# Tuning a minibinder against a bacterial FAS1 domain-containing protein

Target, a bacterial FAS1 domain-containing protein: MLNDSKVIITDIVGSNGVVHVIDKVLLPPSDSPEPAVSLPSVVDIAVDDGRFTTLVAALGAADLVETLSGPGPFTVFAPTDDAFNALPEGTVEGLLEDIPALTDVLTYHVVSGSVLAETVLGLDSATTLQGADVNISVMGSDVMLNDSKVIITDIVGSNGVVHVIDKVLMPPS

Starting binder: SDDDEESDEEIRKRLKRLVKALVKVARKRGISPKDFLKYMAKIFKKRNPKKGNKRIKIFIRLMEEFIEKS

All structures and outcomes here are computed rather than measured, so real binding may differ.

## The first and second helices

Q: Binder Phe36, in helix 2, rests against target Ala61. Could you tell me whether F36P tends to improve or spoil binding?

A: It is predicted to spoil it, so the starting design remains the current lead. Pro36 keeps no lasting target contact, and proline may also strain the helix.

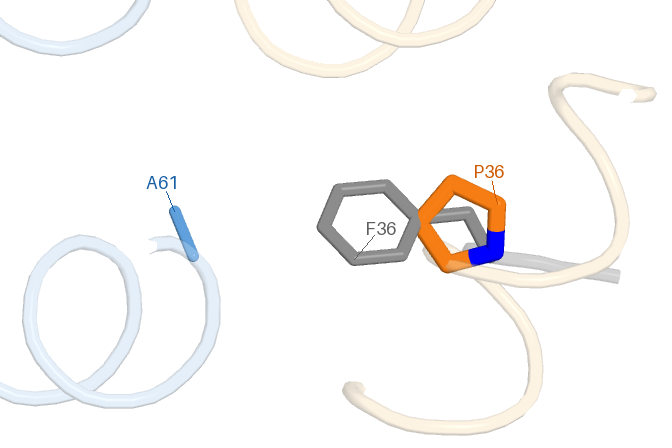
F36P beside target Ala61, with the old side chain gray, the new one orange and target residues blue. Here and below, any dashes link polar atoms that lie close in one sampled model; the description keeps to bonds found in a majority of the models.

Q: Binder Leu22, in helix 1, only grazes target Ala57 and Leu96. Is the L22V variant a stronger binder than the current lead?

A: No, it is modelled as far weaker, with no reliable placement on the target. Leucine may support the binder's own packing in a way that shorter valine cannot.

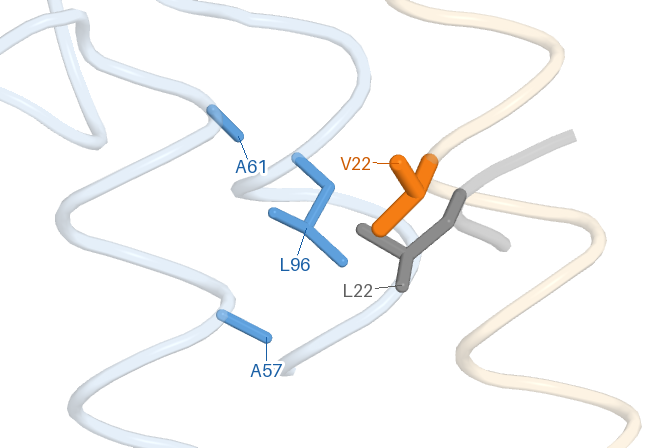
L22V with target Ala57, Ala61 and Leu96.

Q: Binder Ala21 touches target Glu93, while the binder's Val25, Met40 and Arg55 meet target Leu96, Ala57/Gly60 and Gly50, respectively. Should A21L, V25I, M40E and R55Q together count as a gain-of-binding variant?

A: No, predicted binding falls sharply. Leu21 adds target Leu96 and Glu40 hydrogen-bonds to the target's Ala61 backbone, but Gln55 scarcely reaches target Gly50. Burying glutamate against a nonpolar patch may be costly, though no mutation is isolated here.

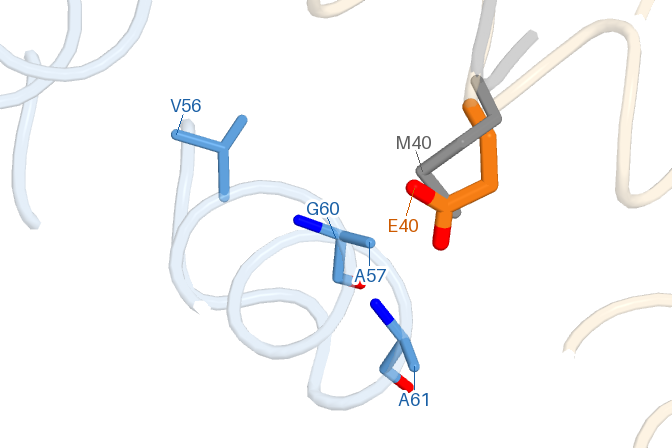
M40E with target Val56, Ala57, Gly60 and Ala61.

## The loop after helix 2 and the surrounding helices

Q: Binder Pro49, in a loop, brushes target Asp48. How is binding affected by P49R?

A: Positively, in the prediction, and this variant becomes the current lead. Arg49 lies against target Pro40 and Asp48 and hydrogen-bonds to the latter through its own backbone. Proline lacks the amide hydrogen for such a bond, which may explain the gain.

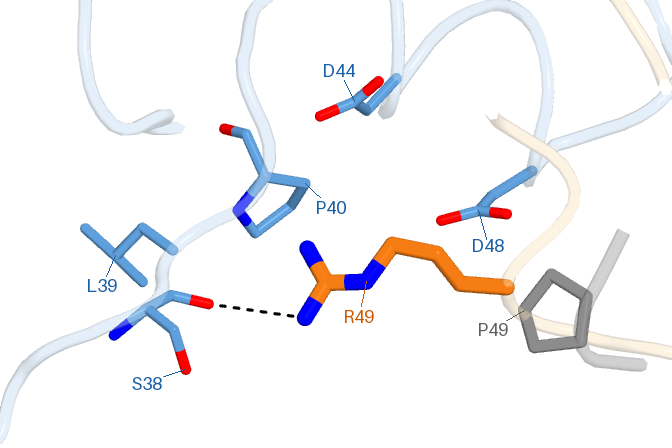
P49R with target Pro40, Asp44 and Asp48.

Q: Binder Arg29, in helix 1, hydrogen-bonds to the backbone of target Ala61. Would R29Y strengthen the binder's grip?

A: No, the expected grip is much weaker, and no dependable bound arrangement emerges. A rigid ring probably cannot reproduce arginine's flexible reach.

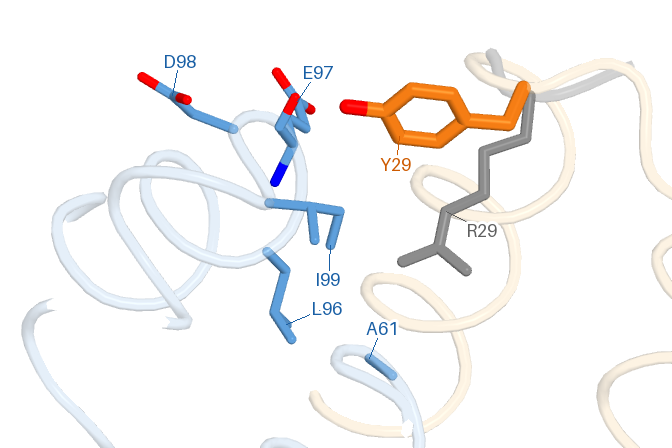
R29Y laid onto the earlier design's pose, near target Ala61, Leu96 and Ile99.

Q: Binder Phe44 covers target Thr53 and Val56, and binder Arg47 pairs with target Asp44 while touching Val43, Val47 and Ser69. Binder Arg49 meets target Pro40 and Asp48, and binder Ile56 meets target Gly50. Briefly: F44L, R47Y, R49H plus I56N, and binding?

A: This step severely impairs predicted binding, leaving the binder's position uncertain. Removing arginines near acidic target residues and reducing hydrophobic bulk could both contribute.

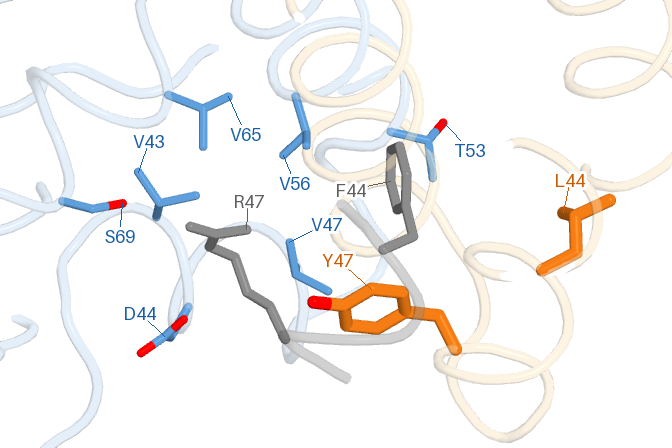
R47Y and F44L laid onto the earlier design's pose, near target Asp44, Val47, Thr53 and Val56.

Q: Binder Leu15 skims target Thr53, while binder Val25, Arg29 and Phe59 contact target Leu96, Ala61 and Ala57, respectively. Could you say whether combining L15I, V25Q, R29S and F59L tends to improve or spoil binding?

A: It is expected to spoil it badly, and the binder cannot be placed with confidence. Smaller or more polar side chains may undo the packing, but the blame cannot be divided among them.

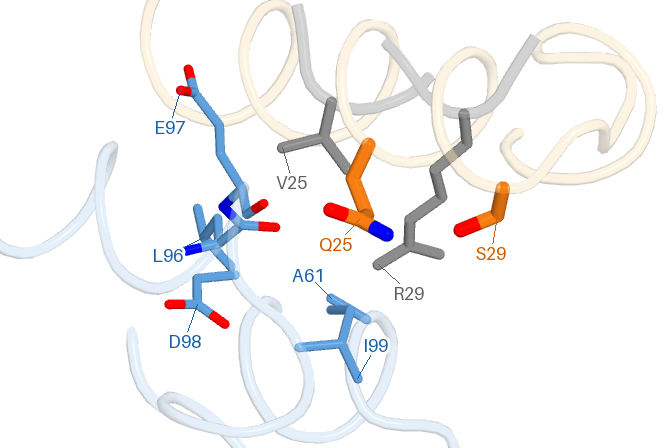
V25Q and R29S with target Ala61, Leu96 and Ile99.

Q: Binder Asn53, in the loop, hydrogen-bonds to the backbone of target Asp49. Is the N53I variant a stronger binder than the current lead?

A: No, it is computed to be far weaker. Ile53 makes only glancing contact with target Asp48, Asp49 and Gly50. Its side chain cannot hydrogen-bond, which likely removes an anchor for the loop.

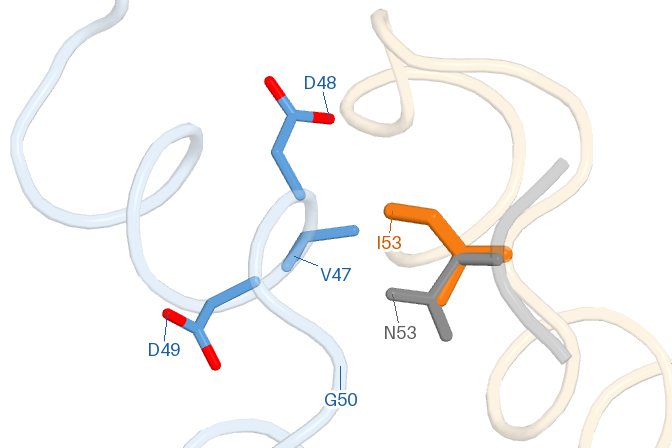
N53I with target Asp48, Asp49 and Gly50.

## The helical faces

Q: Binder Phe59, in helix 3, sits against target Ala57. Should F59Y be considered a gain-of-binding mutation?

A: No, it loses a great deal of predicted binding. Tyr59 touches target Thr53 and Ala57, but binder Arg14 and Tyr39 lose their packing against target Asn85 and Gly60, respectively. The added hydroxyl may fit poorly and shift the binder.

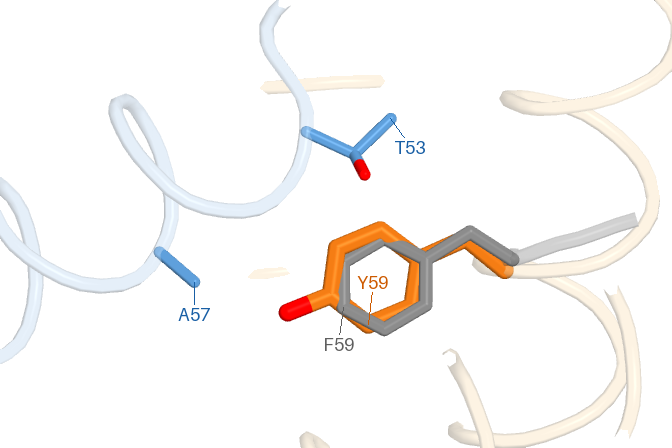
F59Y with target Thr53 and Ala57.

Q: Binder Ala21, in helix 1, contacts target Glu93. How is binding affected by A21M?

A: Positively, by prediction, and the mutation joins the current lead. Met21 reaches target Leu96 as well as Glu93. Binder Leu15 and Leu22 settle against target Thr53 and Ala57, and binder Lys28 gains a salt bridge to target Glu97. A longer nonpolar chain probably fills a gap. Leucine reached the same residues earlier, but its companion mutations may have masked any benefit.

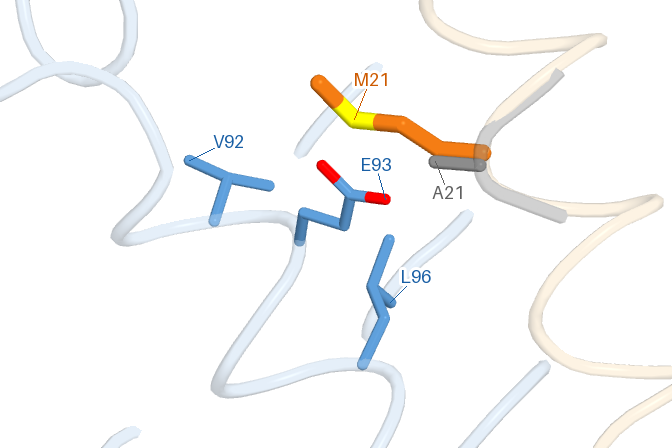
A21M with target Val92, Glu93 and Leu96.

Q: Binder Tyr39, in helix 2, leans on target Gly60 and hydrogen-bonds to its backbone. Would Y39T strengthen the grip?

A: No, modelled binding stays roughly where it was, and the current lead is kept. Thr39 has no persistent target contact, suggesting that the tyrosine's interactions add little.

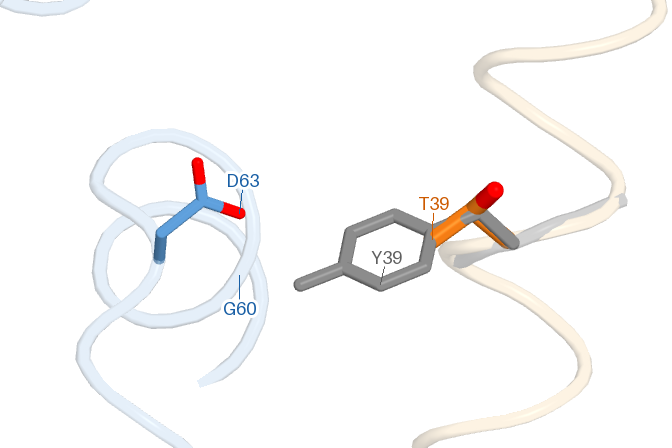
Y39T with target Gly60 and Asp63.

Q: Binder Phe44, in helix 2, now spans target Val47, Thr53, Val56 and Ala57. Briefly: F44L alone, and binding?

A: It greatly impairs predicted binding. Leu44 retains only target Val47, so this largely nonpolar patch seems to need the broad aromatic ring.

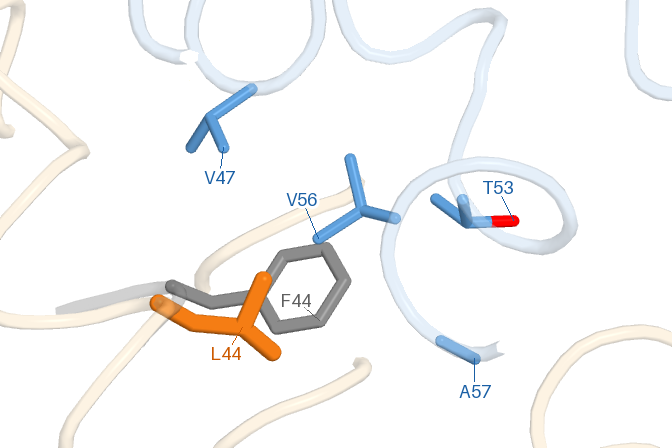
F44L with target Val47, Thr53, Val56 and Ala57.

## Around target Asp82 and Val47

Q: Binder Arg14, in helix 1, lightly touches target Asp81 and Asn85. Could you tell me whether R14Y tends to improve or spoil binding?

A: It is predicted to improve it, and the mutation is carried forward. Tyr14 lies against target Asp81 and Asn85 and hydrogen-bonds to target Thr54 and the Asp81 backbone. A flat ring with a polar tip likely suits this surface better than mobile arginine.

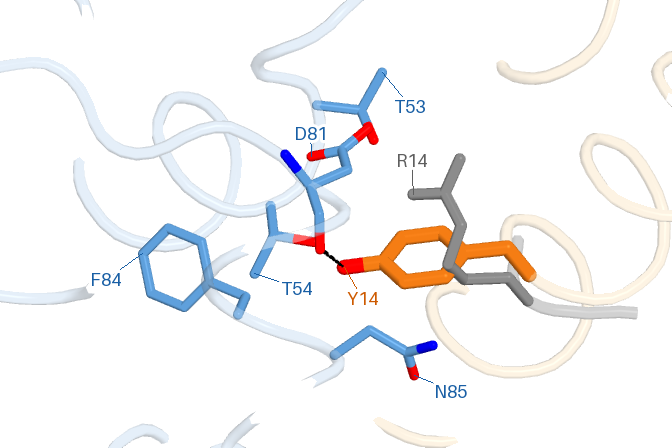
R14Y with target Thr54, Asp81 and Asn85.

Q: Binder Glu6, in the N-terminal loop, has no stable target contact. Is the E6Y variant a stronger binder than the current lead?

A: No, it is modelled as about equivalent and is not adopted at this step. Tyr6 touches and hydrogen-bonds to target Asp82, but binder Tyr14 loses its bond to the target's Asp81 backbone. These changes may cancel.

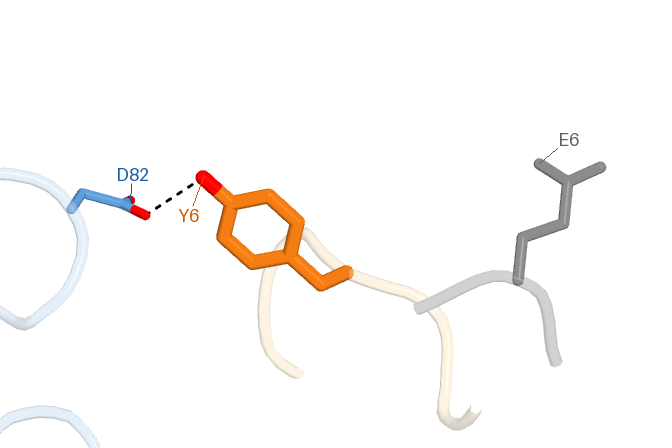
E6Y near target Asp82, with the old binder laid onto the new pose.

Q: Binder Ile43, in helix 2, nestles against target Val65. Should I43R be considered a gain-of-binding mutation?

A: No, expected binding drops steeply, with no trustworthy pose. A long, charged side chain probably fits badly where two hydrophobic residues meet.

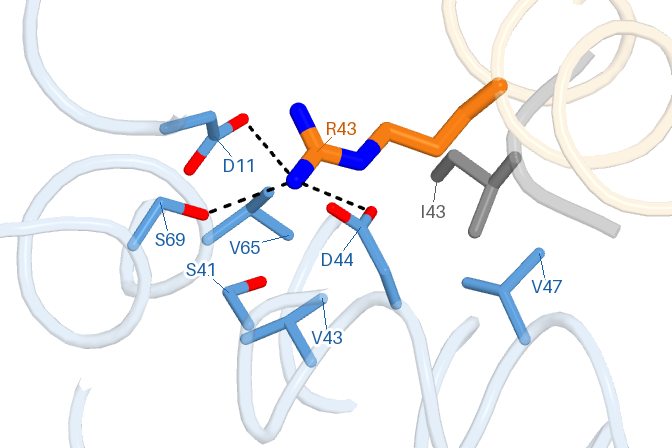
I43R with target Val43, Asp44, Val47 and Val65.

Q: Binder Asp2 and Glu6 have no lasting target contact. Binder Asn48, also in a loop, grazes target Val47 and Asp48, and binder Ile56, in helix 3, rests on target Val47 and Gly50. How is binding affected by D2Y, E6Y, N48Y and I56T together?

A: Positively, in the prediction, making this the current lead. Tyr2 and Tyr6 touch and hydrogen-bond to target Asp82, and Tyr2 also meets target Arg51. Thr56 hydrogen-bonds to the target's Val47 backbone, while Tyr48 stays peripheral. Binder Arg29 loses its bond to target Ala61. The new hydrogen bonds plausibly help, but no single mutation can take the credit, and E6Y alone changes little.

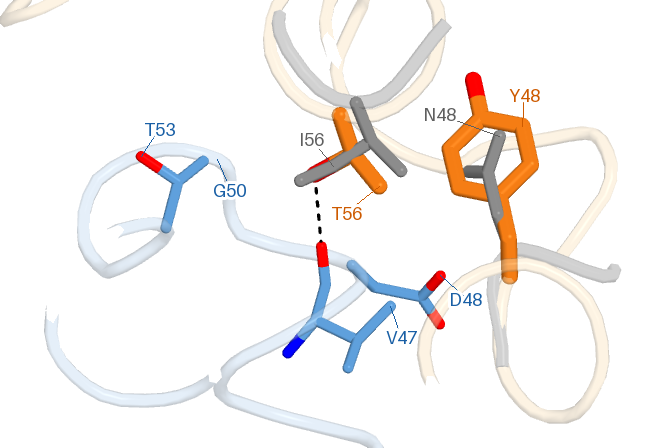
I56T and N48Y with target Val47, Asp48, Gly50 and Thr53.

## The whole interface

The best design carries D2Y, E6Y, R14Y, A21M, N48Y, P49R and I56T. It is predicted to bind far better than the start, with a confidently modelled interface.

Final binder: SYDDEYSDEEIRKYLKRLVKMLVKVARKRGISPKDFLKYMAKIFKKRYRKKGNKRTKIFIRLMEEFIEKS

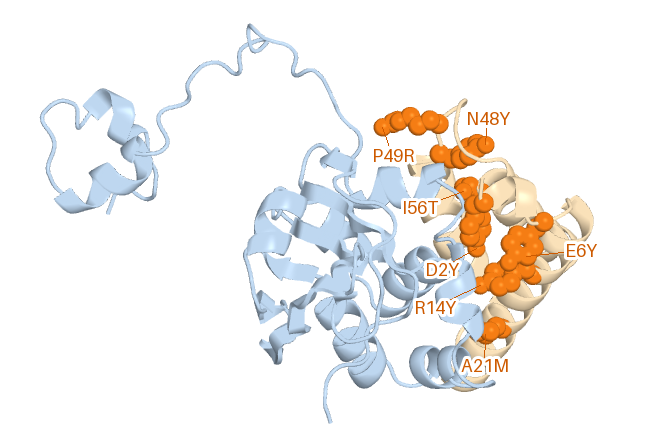
The final complex, with the target pale blue, the binder pale orange and side chains that differ from the start as orange spheres.

The predictions favor a nonpolar core: binder Phe44 and Phe59 around target Thr53, binder Ile43 on target Val65, binder Phe36 on target Ala61, and binder Met21 reaching target Leu96, with binder Leu22 in support.

Around that core, they favor hydrogen-bonding residues: binder Tyr14 toward target Thr54 and Asp81, and binder Arg49 and Asn53 along target Asp48 and Asp49. The binder's Tyr2, Tyr6, Tyr48 and Thr56 are supported only as a group. Binder Arg47 complements acidic target Asp44 and Glu66, though it is never tested alone, and binder Tyr39 appears replaceable.

The predictions argue against shrinking binder residues 22 or 44, placing proline at 36, arginine at 43 or tyrosine at 29 or 59, and making 53 nonpolar. Less certainly, they also discourage an acidic side chain at 40.